The target is a malectin domain-containing protein from Streblomastix strix: MNKFIHSGTHDHTTIAFNPEIRKGVYRFEVTFQHATFDYSIGIADTTVQFAPGKEPENRLYHSKTVRYFRNGTFDHLTDNIVLGNATFNKDGMRVSAEVDMLKIPRKVTFFVDGVEQPNYVIGIPSAVRFWVHIDHPNSSFTVVNFQHLKKPLAKHPPGSRALEYGKEWRRF

The starting design is a 67-residue minibinder: MKGELKFEVIINGKEFTVVAPYEPEPDPDDPNYALVAAKATIPVPDADDPDETTDYTFDIVSRIRLN

The site consists mostly of strands and their neighboring loops. The binder's fourth strand runs along target residues T9 to P19, making backbone hydrogen bonds, while its first strand meets target F4, H10 and V143. A target loop spanning F50 to G53 flanks the site. All structures and binding effects described here come from computation, not experiment. Each round alters the parent sequence, meaning the best design so far, and is compared with it.

Round 1 tries L5I+F7Y+F58K+R63F. Binder L5, F7 and F58 rest against target H10, F4 and F17, respectively, and binder R63 forms a salt bridge and a backbone hydrogen bond with target D11. When these substitutions are applied, predicted contact with the target weakens sharply. No reliable binding pose emerges. Losing the salt bridge and putting a charge beside an aromatic ring are both plausible causes, but their effects cannot be separated.

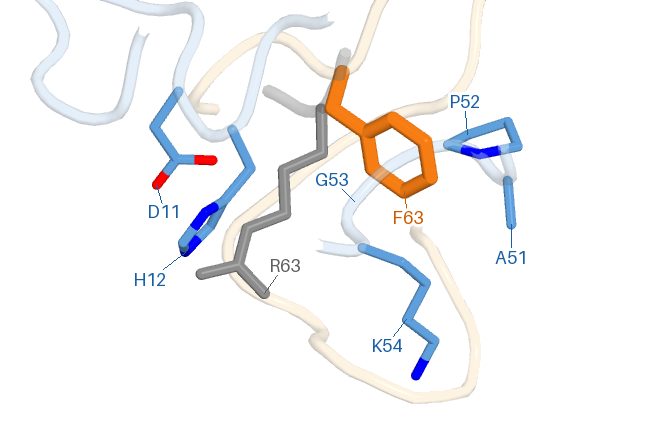
R63F is overlaid on the parent pose near target D11 and G53, with the old side chain gray, the new one orange and target residues blue. In every panel, a dashed line is a polar contact in that particular model; the text follows the consensus of the predictions, so the two can differ.

Round 2 makes the single substitution F58W, at the binder ring that lies against target F17. This seems to hurt predicted binding badly, and the variant cannot be placed with confidence. Tryptophan is still aromatic, so its greater bulk or different shape may be what the site rejects.

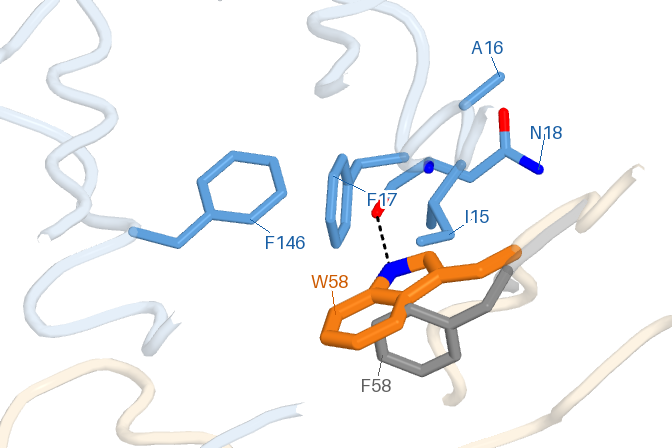
F58W is shown with target I15, F17 and F146.

Round 3 tests L5I+L35I, at binder leucines touching target H10 and P52, respectively. The change greatly decreases the binder's computed affinity, leaving its position uncertain. Isoleucine matches leucine in size but branches closer to the backbone, which could spoil the fit at either position.

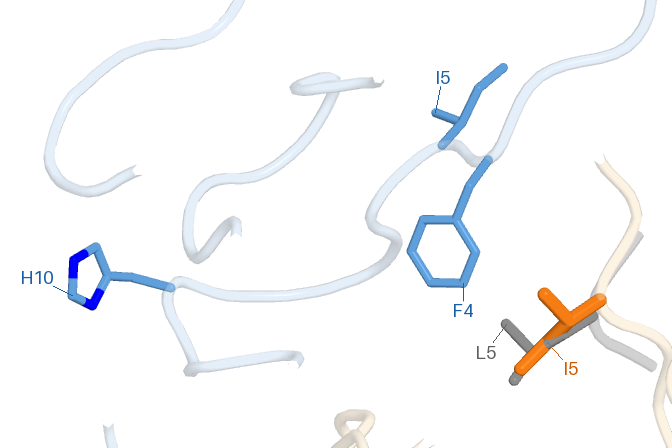
L5I is shown with target F4, I5 and H10.

Round 4 turns to S62A. This binder serine hydrogen bonds to target H10 and sits against target T13. Introducing S62A is expected to lower binding severely, and no dependable complex results. Alanine lacks only the hydroxyl, which suggests that this small polar group is an important anchor.

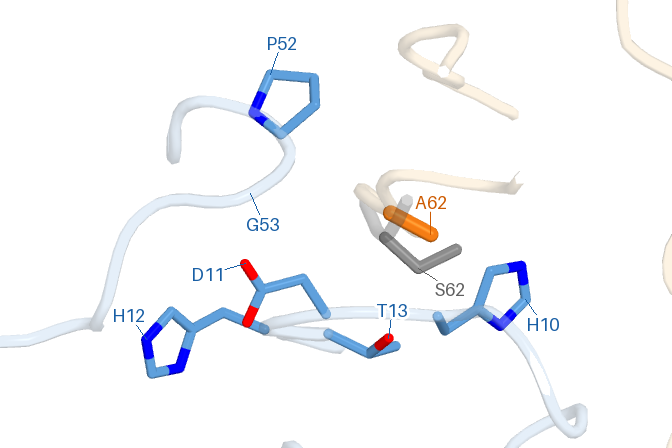
S62A is shown with target H10, D11, H12 and T13.

Round 5 combines E4R+V36L. Binder E4 has no lasting target contact, while binder V36 touches target H10. With this pair applied, modelled contact should weaken greatly. There is no trustworthy pose to inspect: leucine may crowd the histidine, but the charge reversal could also contribute.

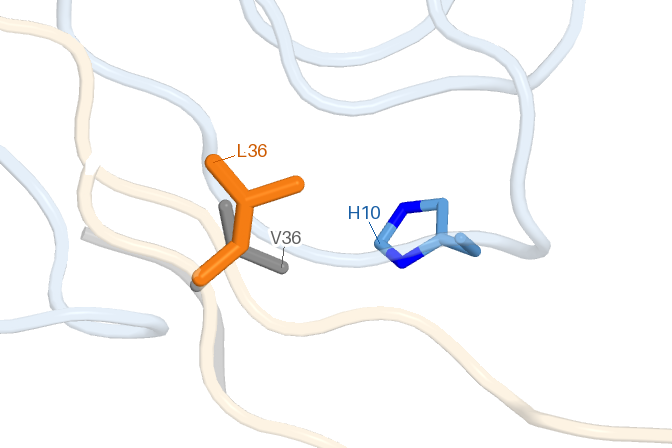
V36L is shown beside target H10.

Round 6 tries E4D+N12D+Y22K+D55E. Binder Y22 lies against target H10 and hydrogen bonds to it. Of the other binder residues, N12 grazes target F146 to H148, D55 grazes target P19, and E4 has no steady partner. The set appears very harmful to predicted binding and yields no convincing pose. Losing the tyrosine is a reasonable suspect, although it is not tested alone.

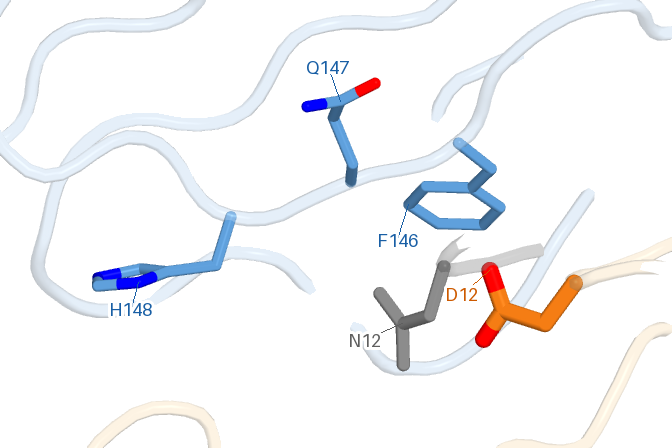
N12D is overlaid on the parent pose near target F146, Q147 and H148.

Round 7 tests T57F+I60H. Binder T57 contacts target N18 and pairs with its backbone, and binder I60 leans on target I15. The change markedly decreases computed affinity, with no clear binding arrangement. A large ring may fit poorly beside the asparagine, or histidine may be too polar for the target's isoleucine.

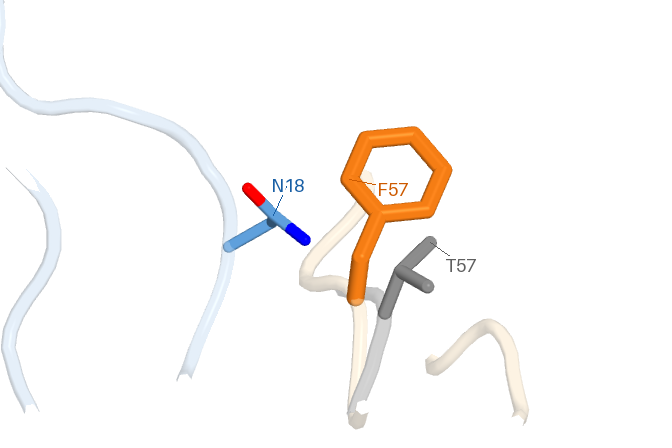
T57F is overlaid on the parent pose beside target N18.

Round 8 makes K6R, at a binder lysine that only brushes target K3, F4 and I5. Introducing it should leave predicted binding about the same. The arginine skims target I5 and H6, consistent with a peripheral position that accepts either positive side chain. The starting design remains the parent sequence.

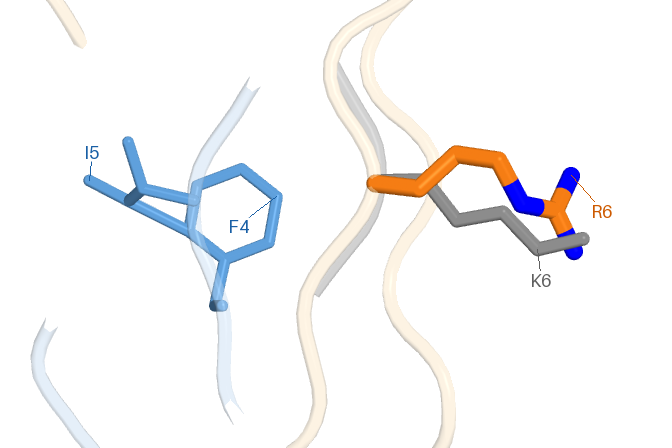
K6R is shown with target F4 and I5.

Round 9 tries F58L, again opposite target F17. When it is applied, contact with the target is expected to weaken drastically, and no reliable pose is found. Leucine is hydrophobic but smaller and not aromatic, so hydrophobicity alone appears insufficient here.

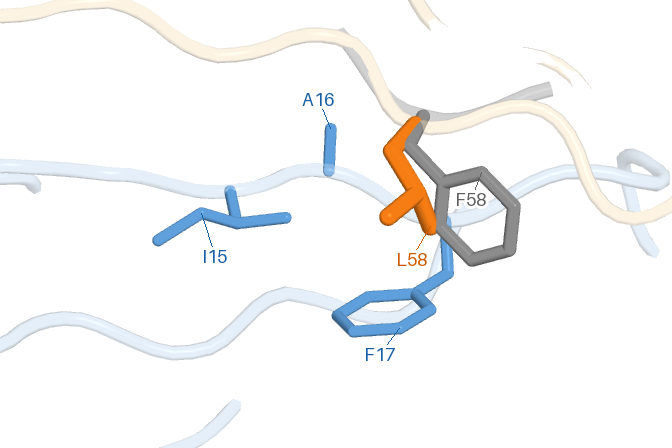
F58L is shown with target I15, A16 and F17.

Round 10 combines L5F+K6R+V9A+V61T. Binder L5 touches target H10, binder K6 is peripheral, and binder V9 meets target V143. Binder V61 pairs with the backbone of target T14 and contacts target T14, F50, A51 and P52. The combination seems to help predicted binding and becomes the parent sequence.

Binder F5 now reaches target H6, H10 and T13, and binder R6 settles against target K3 and F4. Binder A9 still meets target V143, while binder T61 keeps the backbone bond and touches target F50 and P52. Elsewhere, binder F7 gains target F17, F141 and V143, and binder I64 loses target T9. The new ring may fill space near the histidines, and the smaller alanine may make room for F7, but no single substitution can be credited.

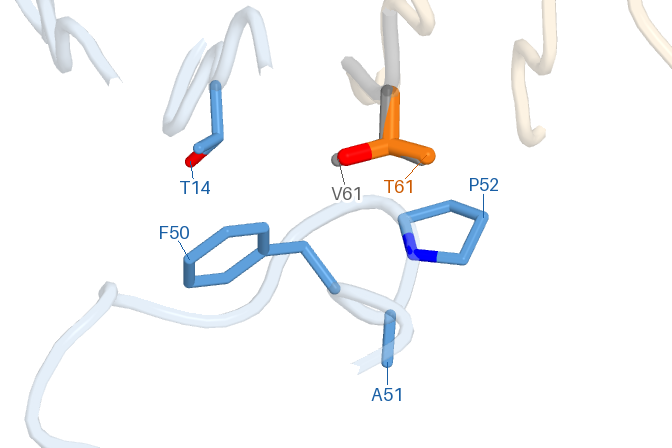
V61T is shown with target T14, F50, A51 and P52.

Round 11 tests F5L+R6E+F58L+R63K. It alters the new contacts of binder F5 and R6, the ring facing target F17, and the arginine paired with target D11. The change steeply decreases computed affinity and leaves the pose unresolved. F58L, already damaging alone in the starting design, could be enough to explain this, so little can be concluded about the others.

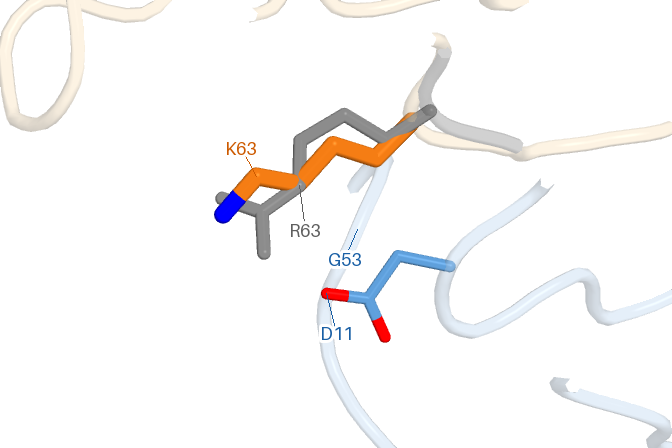
R63K is shown with target D11 and G53.

Round 12 makes I10V, where the binder's backbone hydrogen bonds to target V143 and F146. Introducing it is predicted to raise binding, and it joins the parent sequence. Valine preserves that pairing and adds contact with target V144. It shares isoleucine's preference for strands, and being one carbon smaller may let it sit more snugly.

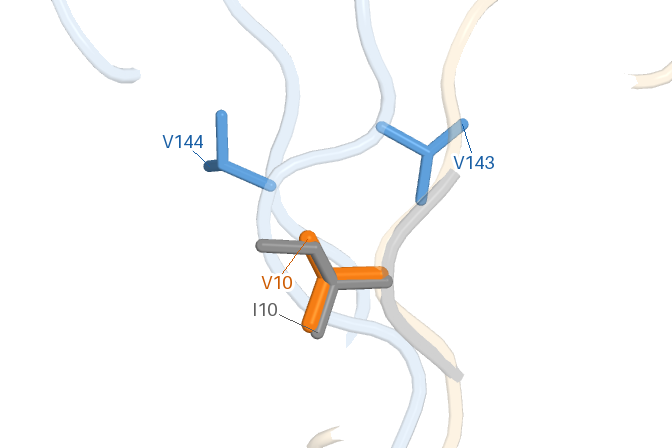
I10V is shown with target V143 and V144.

Round 13 tries F16Y, in the binder's second strand, at a residue with no persistent target contact. When it is applied, modelled binding stays essentially unchanged. The tyrosine does not engage the target either, which probably explains the indifference, although binder I11 loses its contact with target F146. The parent sequence keeps F16.

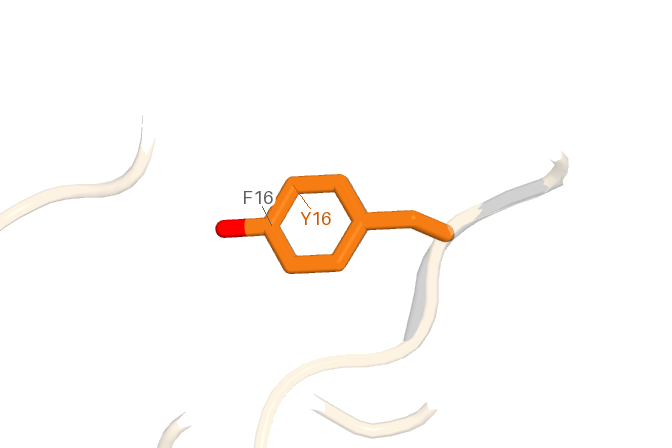
F16Y is shown with no target residue near enough to draw.

Round 14 pairs E8L+F58E. Binder E8 makes a backbone hydrogen bond with target V143, and binder F58 still faces target F17. The pair seems to hurt computed binding heavily, giving no credible pose. Leucine can in principle keep a backbone bond, so the likelier cause is the charge replacing the ring at position 58.

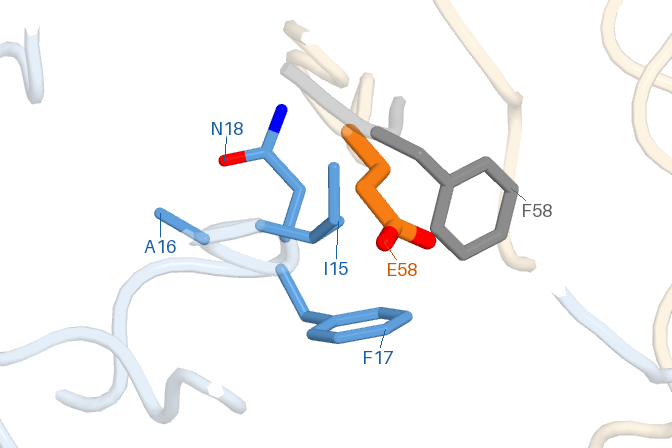
F58E is shown with target I15, F17 and N18.

Round 15 applies I60R+T61Y+R63H+R65N along the binder's fourth strand. In order, the old residues meet target I15; target T14, F50 and P52; target D11 and G53; and, faintly, target T9. The change greatly decreases expected affinity, and the binder has no well-defined placement. A charge against a hydrophobic residue, added bulk and a lost salt bridge could each play a part.

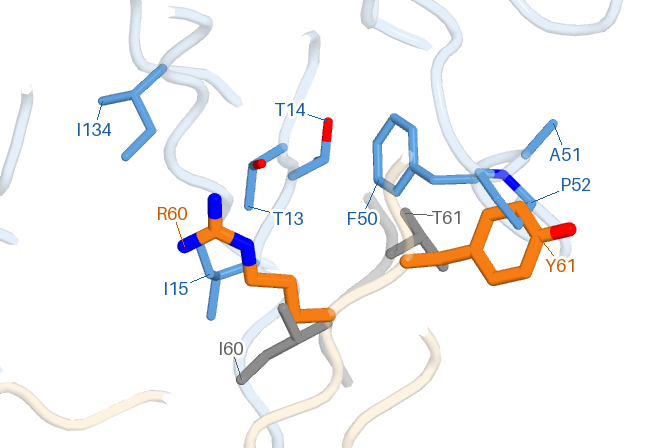
T61Y and I60R are overlaid on the parent pose near target T14, I15, F50 and P52.

Round 16 tests D55I+F58M. Binder D55 hardly reaches target P19, while binder F58 rests on target F17. Introducing the pair is predicted to lower binding substantially. Binder I55 remains marginal and binder M58 touches both target I15 and F17, so the contacts do not explain the loss. Flexible methionine may be a poor stand-in for a rigid ring, though D55I could also matter.

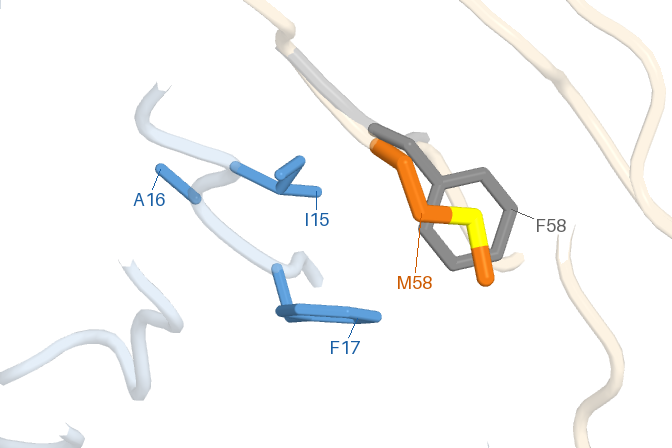
F58M is shown with target I15, A16 and F17.

Round 17 tries A37E+I64L. Binder A37 has no stable target contact, and binder I64 touches target H10. When the pair is applied, predicted contact strengthens, and both substitutions are kept. Binder E37 lies against target P52, while binder L64 reaches target T9 as well as H10. Glutamate's length and leucine's different branching may each extend the packing, though neither is tested alone.

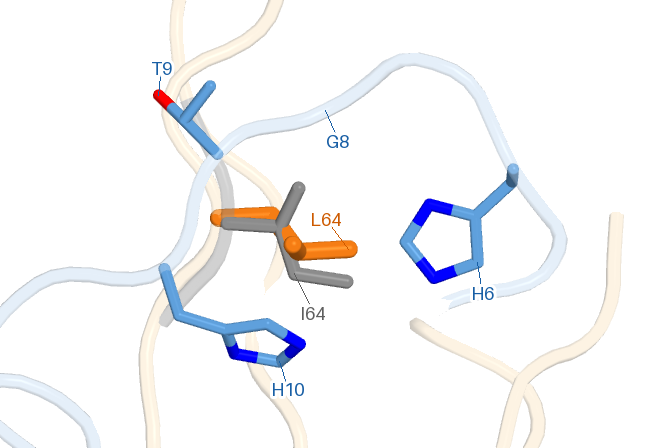
I64L is shown with target H6, T9 and H10.

The best design overall carries L5F+K6R+V9A+I10V+A37E+V61T+I64L. It has a confidently modelled interface and is predicted to bind far better than the starting design: MKGEFRFEAVINGKEFTVVAPYEPEPDPDDPNYALVEAKATIPVPDADDPDETTDYTFDITSRLRLN

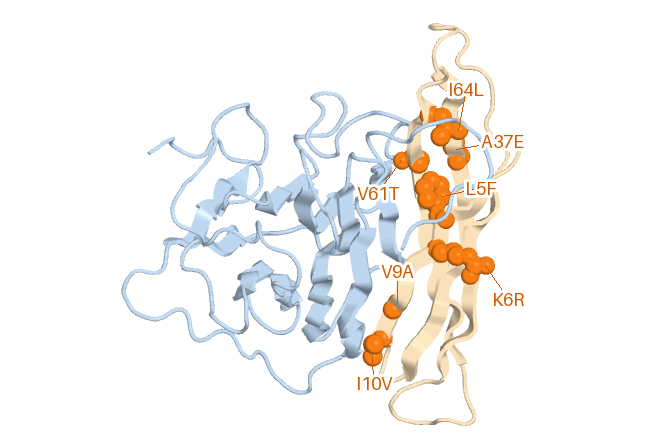
The final complex shows the target in pale blue and the binder in pale orange, with substituted side chains as orange spheres.

For this target, the predictions favor a binder that pairs backbones along two stretches: binder residues 57 to 65 with target T9 to N18, and binder residues 8 to 12 with target V143 to F146. The clearest side-chain preferences are phenylalanine at binder position 58, against target F17, and serine at 62, hydrogen bonding to target H10 and T13. Valine is preferred to isoleucine at binder position 10, beside target V144.

Evidence from combined substitutions is less certain. It supports aromatic residues at binder positions 5 and 22 around target H10, phenylalanine at 7 and isoleucine at 60 against the hydrophobic surface around target I15, and arginine at 63 opposite target D11. Alanine at 9, glutamate at 37, threonine at 61 and leucine at 64 also suit the modelled interface. The predictions argue against resizing or charging binder position 58 and against removing the hydroxyl at 62. They also advise caution with seemingly conservative swaps near target H10 and P52.